Nanobody variants against the peroxide-responsive repressor PerR

Target, PerR from Eubacteriales: MKYSRQRRLILDIVKSNPVHPTAEWVYQQAREEMPSIGIATVYRNLNALSNIGEIERISSADGIDRFDGNAAEHYHMQCCKCGKLIDLKAKDTAALEELRKVINTTFDVAGEDITVTTTLLRGVCDKCADTKN

Starting nanobody, numbered sequentially rather than by an antibody scheme: QVQLVESGGGLVQSGDSLRLSCTASGRTSSIYGTGWYRQAPGKRRELVADIFPGDLTEYADSVKGRFTISRDNTKDTVYLQMNSLKPEDTAVYYCNALAWDRDGDYWGKGTQVTVSS

Backbone model:
């Protein structure tokens, strides 16, 4: 692809940020490495990366989009002790990609990729594990 | 889908002004950036100006100080005010919209601007 170097840079910037950066912030960081990069180029690459699932675009009510380099699928755990539903976030986005591949190869389904939207797990949350309750 | 319609092009003399308009229709809520590109005969299409959220703008060096991009979100319209026009500004001007969707890029059919000396 003509812009693969630019897309790699933008992806690395999004993945290296521990918070969910805005497109403007990504643009300012990208300019440090590639001073001639345009705003439109950054936004086009964020859209492309979001469309293929390498990052997640988080739409907020304030109209400021943010990007998550850890595009984790939605997993929930219900605590066996306190009953709370806990949103699970994967430690490693690459591990989730391997899990998705295993899911798609484990089940005998005709011709379509399995997409995980929500999974409910059972376990003990950190608070309950650290205390007797 | 997003559809873009340009207007305001024409034939003017050097030193004159023109105002281009680009009106978007369809699924306009997904548009995050709008801009103007131009293409002169035998040349590549080049960015003229664009505008993004927070009124973040960029301009080609050749038009800085002469052209101003602005928007009216209530009319889904972006304007390009072109002042102090030069023969070098002669081109077809295309509206471009960038959207959060699979297609990502939308283009108008273009409007001719011709600046005579």
């Amino acid at each position: 692809m003509k812009y693969s170097r630019q897309r790699r840079l933008i992806l690395d910037i999004v993945k290296s940020n521990p918070v969910h950066p805005t497109a403007e912030w990504v643009y300012q960081q990208a300019r440090e490495e590639m001073p001639s990069i345009g705003i439109a180029t950054v936004y086009r690459n964020l859209n492309a990366l979001s469309n293929i699932g390498e990052i997640e675009r988080i739409s907020s009510a304030d109209g400021i989009d943010r990007f998550d380099g850890n595009a984790a699928e939605h997993y929930h755990m219900q605590c066996c002790k306190c009953g709370k539903l806990i949103d699970l976030k994967a430690k490693d986005t690459a591990a989730l990609e391997e899990l998705r591949k295993v899911i798609n190869t484990t089940f005998d389904v005709a011709g379509e990729d399995i997409t995980v939207t929500t999974t409910l797990l059972r376990g003990v949350c950190d608070k309950c594990a650290d205390t007797k309750n | 889908q997003v559809q873009l319609v340009e207007s305001g092009g024409g034939l003017v003399q050097s030193g004159d002004s023109l105002r281009l308009s680009c009106t978007a229709s369809g699924r306009t809520s997904s548009i995050y950036g709008t801009g103007w590109y131009r293409q002169a005969p035998g040349k590549r299409r080049e960015l003229v100006a664009d505008i993004f959220p927070g009124d973040l703008t960029e301009y080609a060096d050749s038009v800085k100080g002469r052209f101003t991009i602005s928007r009216d979100n209530t009319k889904d319209t972006v304007y390009l005010q072109m002042n102090s026009l030069k023969p070098e500004d002669t081109a077809v001007y295309y509206c471009n919209a960038l959207a959060w969707d699979r297609d990502g890029d939308y283009w108008g059919k273009g409007t001719q601007v011709t600046v005579s000396s």

All structures and binding effects here were computed, and none has been checked by experiment.

Variant 1. Two CDR3 mutations were made: W to F at position 100 and D to R at position 105. W100 had packed against target Y43, L46, N47, R57 and F67 and hydrogen-bonded to D65, while D105 had formed a salt bridge with target R44. With both adopted, the binder was predicted to bind far more loosely. No reliable binding arrangement emerged. Losing the indole's hydrogen bond and placing a positive charge near R44 could each have contributed.

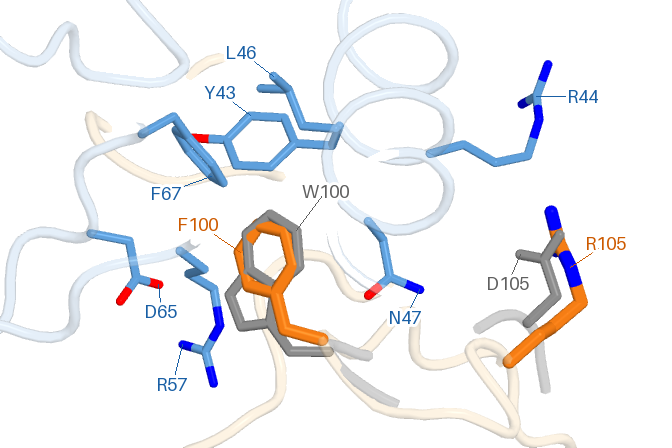
W to F at position 100 and D to R at position 105, near target Y43, R44 and D65, with old side chains gray, new ones orange and target residues blue. Throughout, dashed lines are the polar contacts of just the one model drawn; the text counts only contacts that most of the models share.

Variant 2. CDR2 received F to R at position 52 and P to G at position 53. F52 had rested on target I39, A40 and Y43, and P53 on Y43. The pair was expected to weaken the complex greatly. The binder could not be placed with confidence. A charge on this nonpolar patch or a floppier loop may have been responsible.

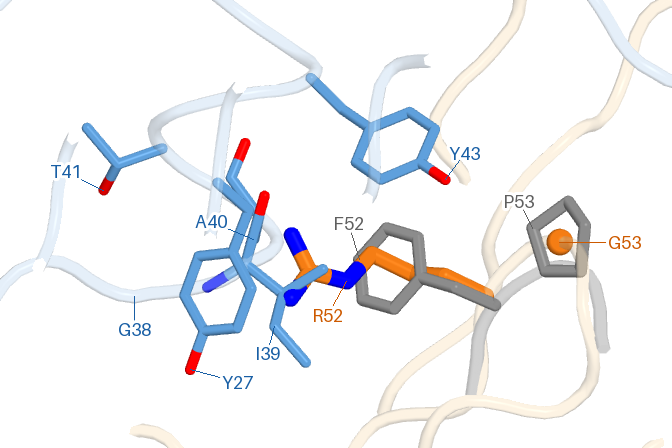
F to R at position 52 and P to G at position 53, overlaid on the parent's pose, with target I39, A40 and Y43.

Variant 3. Y to F at position 32 (CDR1) accompanied P to R at position 53. Both old residues had touched target Y43, and Y32 had also hydrogen-bonded to its backbone. Compared with the parent sequence, predicted affinity was about the same. F32 still lay against Y43, and R53 formed a salt bridge with target D65, perhaps offsetting the lost contacts.

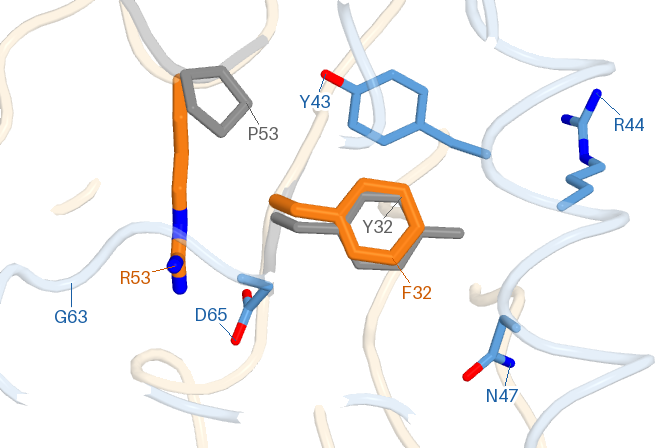
Y to F at position 32 and P to R at position 53, with target Y43 and D65.

Variant 4. D to N at position 105 neutralized the salt-bridge partner of target R44. The prediction flagged little or no effect on affinity. N105 made no stable contact, and binder E58 lost its hydrogen bond to the target A40 backbone. The salt bridge therefore appeared dispensable.

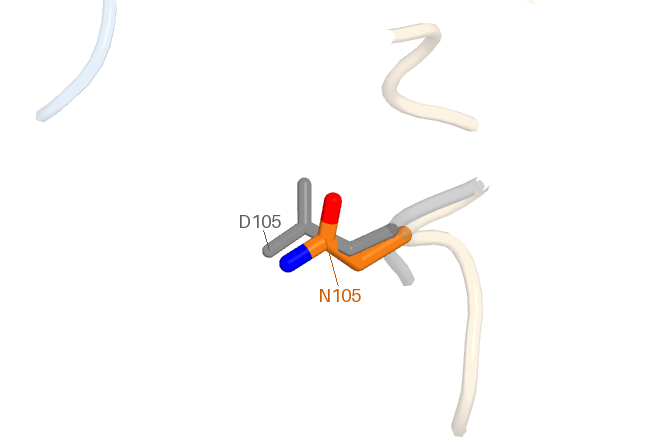
D to N at position 105, with the parent overlaid on the new pose and no target residue near enough to draw.

Variant 5. F to P at position 52 was paired with R to D at position 102 (CDR3). F52 had covered target I39, A40 and Y43, whereas R102 had only grazed target N51. If these were adopted, the target was expected to be held far more weakly. Modeling gave no dependable pose. Proline may have removed packing and distorted CDR2, although the charge reversal could also have mattered.

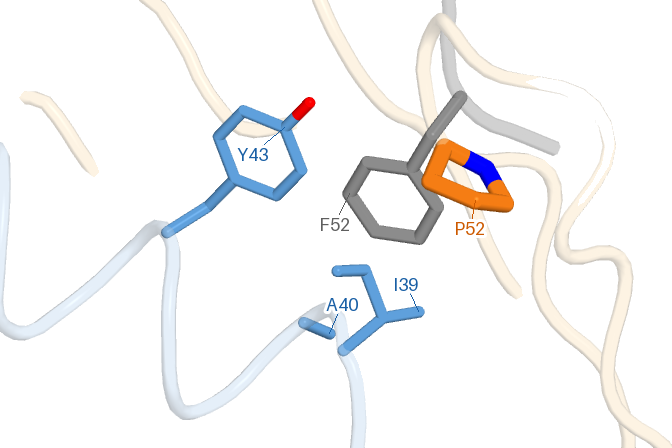
F to P at position 52, with target I39, A40 and Y43.

Variant 6. W to D at position 100 replaced the ring lying among target Y43, L46, N47, R57, D65 and F67. With this mutation, the binder was predicted to bind more loosely. D100 only brushed target N47, N51 and R57, and binder D101 lost its backbone hydrogen bond to N47. A short, charged side chain probably could not fill this largely aromatic and aliphatic site.

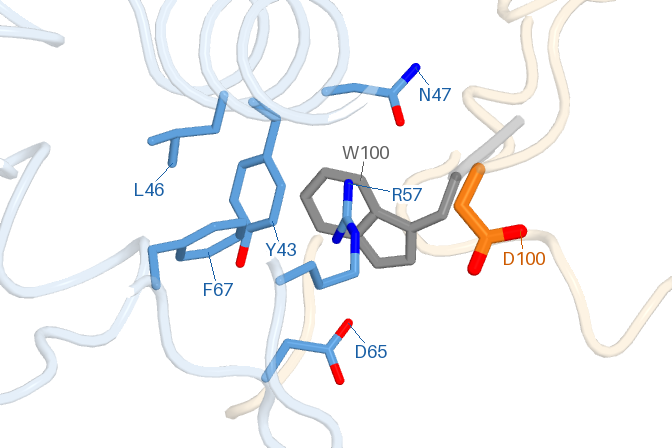
W to D at position 100, with target Y43, L46, N47, R57, D65 and F67.

Variant 7. L to F at position 98 enlarged a CDR3 residue that had touched target A40 and R44. This was expected to leave the complex about as stable. F98 contacted only R44, and binder E58 lost its hydrogen bond to A40. The ring seemed to fit without adding anything useful.

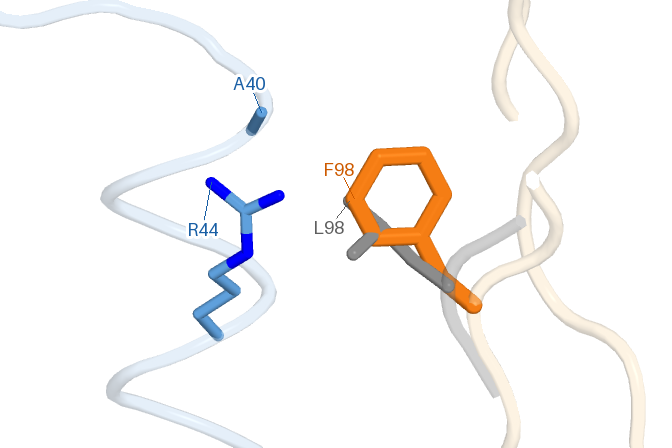
L to F at position 98, with target A40 and R44.

Variant 8. E to R at position 58 (CDR2) came with L to I at position 98. E58 had lain against target G38 and I39 and hydrogen-bonded to the I39 and A40 backbone; L98 had touched target A40 and R44. Relative to the parent sequence, the variant showed a predicted loss of affinity. I98 kept both contacts, but R58 scarcely reached the target. Binder Y32 gained contact with target D65, while binder W100 lost its hold on Y43, N47 and D65. Arginine cannot accept hydrogen bonds from backbone amides as glutamate can, making it the likelier cause, though it was not tested alone.

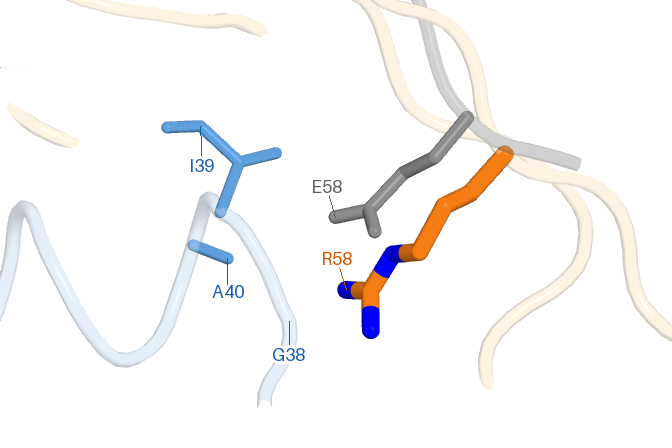
E to R at position 58, with target G38, I39 and A40.

Variant 9. D to G at position 50 removed a CDR2 side chain in marginal contact with target A40. The computed result suggested essentially unchanged affinity. G50 had no lasting contact, so the aspartate had probably contributed little.

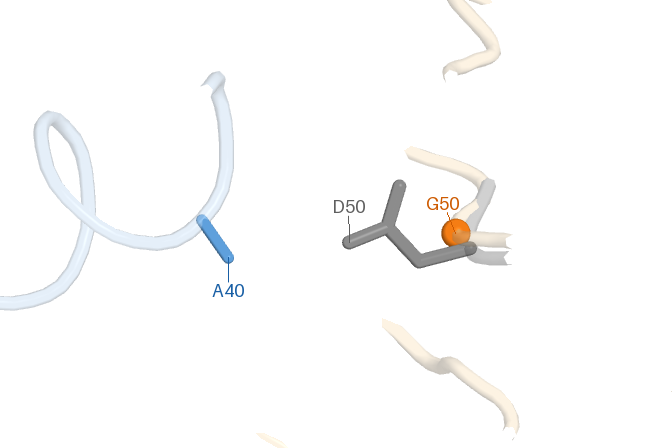
D to G at position 50, with target A40.

Variant 10. R to Y at position 102 replaced the residue that had grazed target N51. With tyrosine there, the target was expected to be held more tightly. The Y102 backbone hydrogen-bonded to target N47, and binder D103 gained a hydrogen bond to N51. The ring may have helped indirectly, by settling CDR3 against this target helix. This variant became the parent sequence.

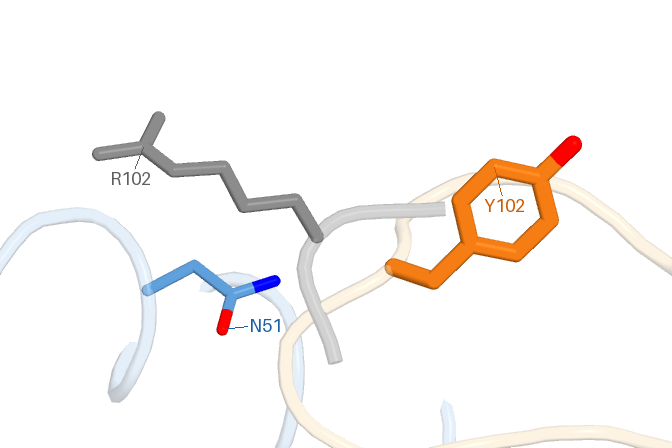
R to Y at position 102, with target N51.

Variant 11. D to R at position 105 reversed the charge paired with target R44. Once this was adopted, the binder was predicted to bind more loosely. R105 sat close to R44, and three binder contacts disappeared: Y32 and A99 with target N47, and L98 with R44. Since asparagine had been tolerated, repulsion explained the result better than the missing salt bridge did.

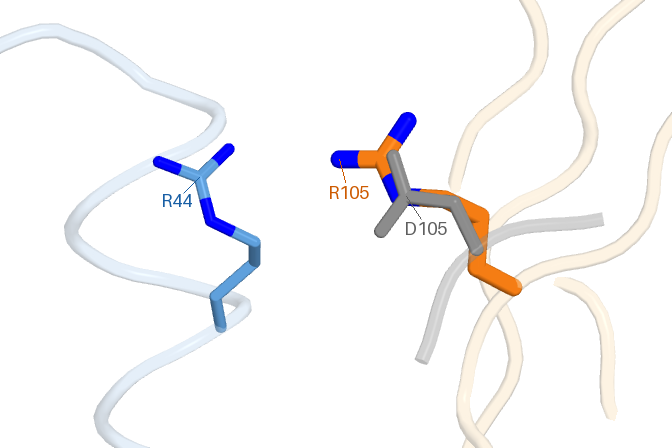
D to R at position 105, with target R44.

Variant 12. F to L at position 52 shrank the residue covering target I39, A40 and Y43. The complex was expected to remain about as strong. L52 kept all three contacts, although binder D103 lost its hydrogen bond to target N51. Nonpolar bulk apparently sufficed without an aromatic ring.

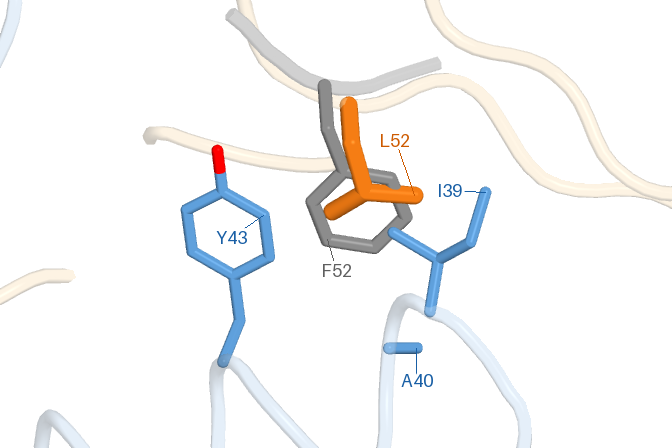
F to L at position 52, with target I39, A40 and Y43.

Variant 13. D to G at position 101 removed the side chain of a CDR3 residue whose backbone had hydrogen-bonded to target N47. Against the parent sequence, the variant showed a predicted gain in affinity. G101 kept that bond, and the contacts did not explain the gain. Glycine may have eased the loop's turn or removed an unhelpful charge. This variant became the parent sequence.

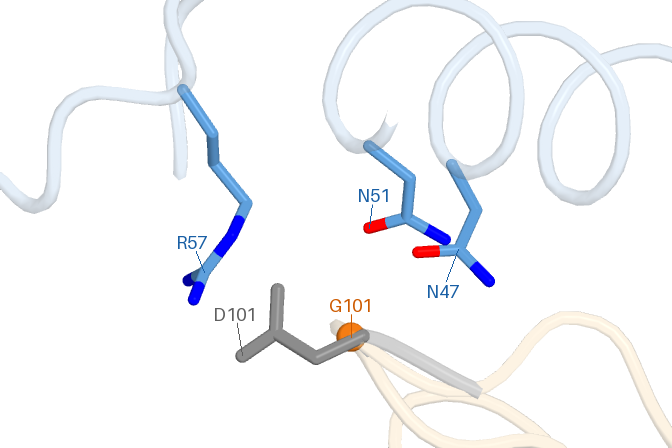
D to G at position 101, with target N47, N51 and R57.

Variant 14. G to L at position 54 (CDR2) was combined with L to E at position 98. G54 had made no consistent contact, and L98 had leaned on target R44. The prediction pointed to little change in affinity. L54 reached target E24, E98 added a salt bridge with R44, and binder Y102 engaged target N51. However, hydrogen bonds from binder A99 and Y102 to target N47, and from D103 to N51, were lost. Gains and losses may have canceled.

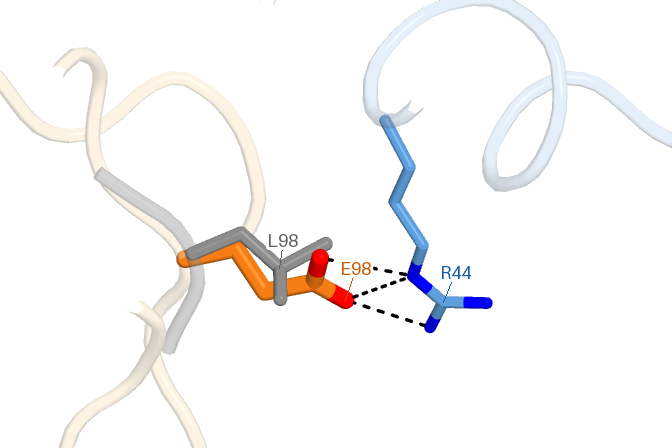
L to E at position 98, with target R44.

Variant 15. P to F at position 53 replaced the proline resting on target Y43. If it were adopted, the target was expected to be held more weakly. F53 only skimmed target Y43, G63 and I64, while binder Y32 and Y102 lost contacts with N47, and D103 with N51. The rigid, bulky ring may have shifted the binder without finding a compensating partner, as arginine had in variant 3.

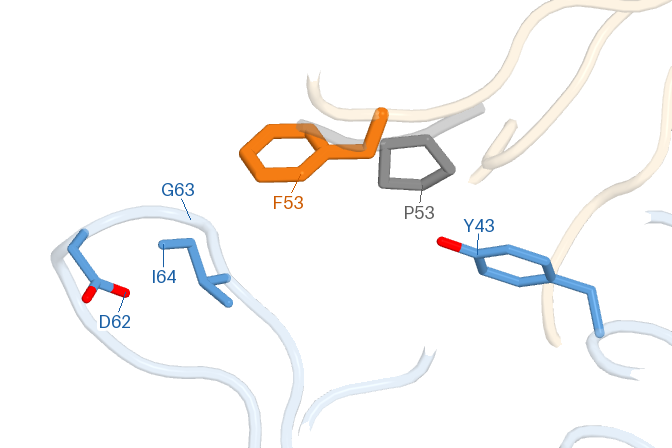
P to F at position 53, with target Y43, D62, G63 and I64.

Variant 16. T to V at position 57 (CDR2) was made with D to F at position 103 (CDR3). T57 had grazed target I39, and D103 had hydrogen-bonded to target N51. With both in place, the binder was predicted to bind more loosely. V57 remained marginal, F103 found no stable partner, and binder Y32 and Y102 lost contacts with target N47. Removing the polar group at 103 was a plausible cause, but was not isolated.

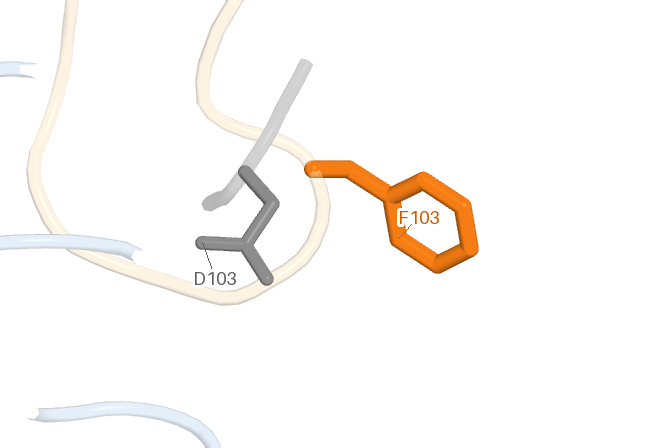
D to F at position 103, with the parent overlaid on the new pose and no target residue near enough to draw.

Variant 17. L to Y at position 56 (CDR2) joined A to T at position 99 (CDR3). L56 had touched target E24 and I39, and the A99 backbone had hydrogen-bonded to target N47. Together they were expected to strengthen the complex. Y56 kept its packing, reached target Y27 and hydrogen-bonded to E24, while T99 preserved the backbone bond. Tyrosine's ring and hydroxyl seemed suited to this mixed surface, though threonine may also have helped. This variant became the parent sequence.

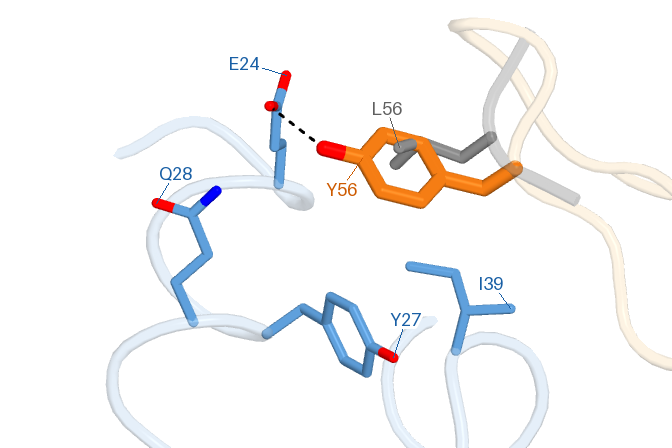
L to Y at position 56, with target E24, Y27, Q28 and I39.

Variant 18. Y to Q at position 102 changed a residue whose backbone had hydrogen-bonded to target N47. Compared with the parent sequence, the variant showed a predicted drop in affinity. Q102 lay against target N51 without that bond. Binder T99, D103 and D105 also lost their polar links to target N47, N51 and R44, respectively. This again suggested that tyrosine supported the loop's position.

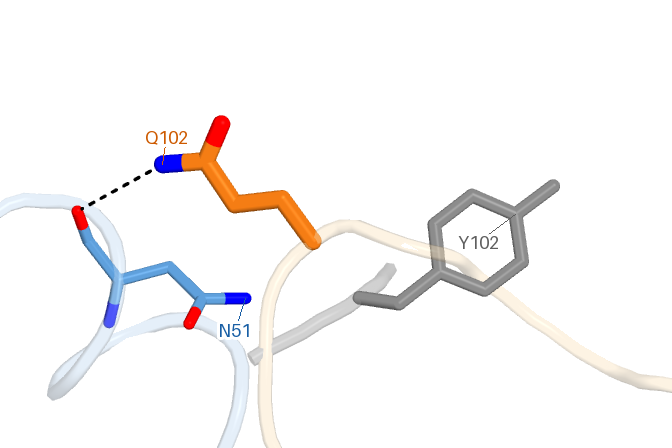
Y to Q at position 102, with target N51.

Variant 17 was the best design overall, with a confidently modeled interface and predicted binding far better than the starting nanobody's. It carried L to Y at position 56, A to T at position 99, D to G at position 101 and R to Y at position 102.

Final sequence: QVQLVESGGGLVQSGDSLRLSCTASGRTSSIYGTGWYRQAPGKRRELVADIFPGDYTEYADSVKGRFTISRDNTKDTVYLQMNSLKPEDTAVYYCNALTWGYDGDYWGKGTQVTVSS

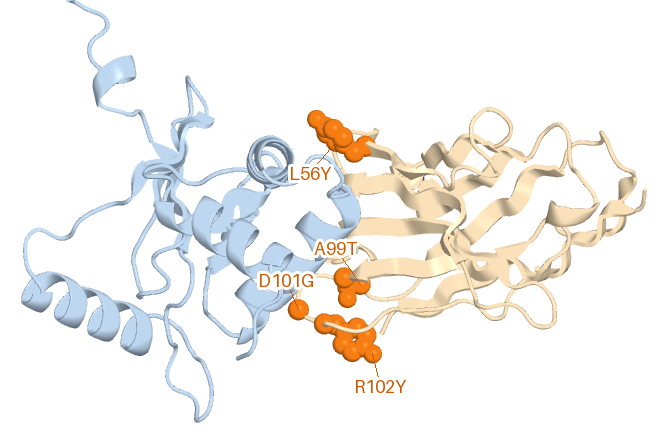
The final complex, with the target pale blue, the binder pale orange and side chains that differ from the start as orange spheres.

The predictions favored a binder gripping the target helix that bears I39, A40, Y43, R44, N47 and N51. In CDR3, they favored tryptophan at 100, packing between that helix and the strand residues R57 and F67 while hydrogen-bonding to D65. Binder positions 99, 101 and 102 met target N47 through their backbones, and the best loop had glycine at 101, tyrosine at 102 and a polar D103 facing N51. Opposite target R44, position 105 accepted aspartate or asparagine, and position 98 leucine or phenylalanine.

In CDR2, the predictions favored phenylalanine or leucine at 52 over target I39, A40 and Y43, with binder P53 and an aromatic residue at CDR1 position 32 also against Y43. Tyrosine at 56 beside target E24 and Y27, and glutamate at 58 by the I39 backbone, were supported only by paired mutations. The models argued against arginine at 105, aspartate at 100, phenylalanine at 53 and glutamine at 102. Less certainly, because other mutations accompanied them, they also disfavored arginine or proline at 52, arginine at 58 and phenylalanine at 103.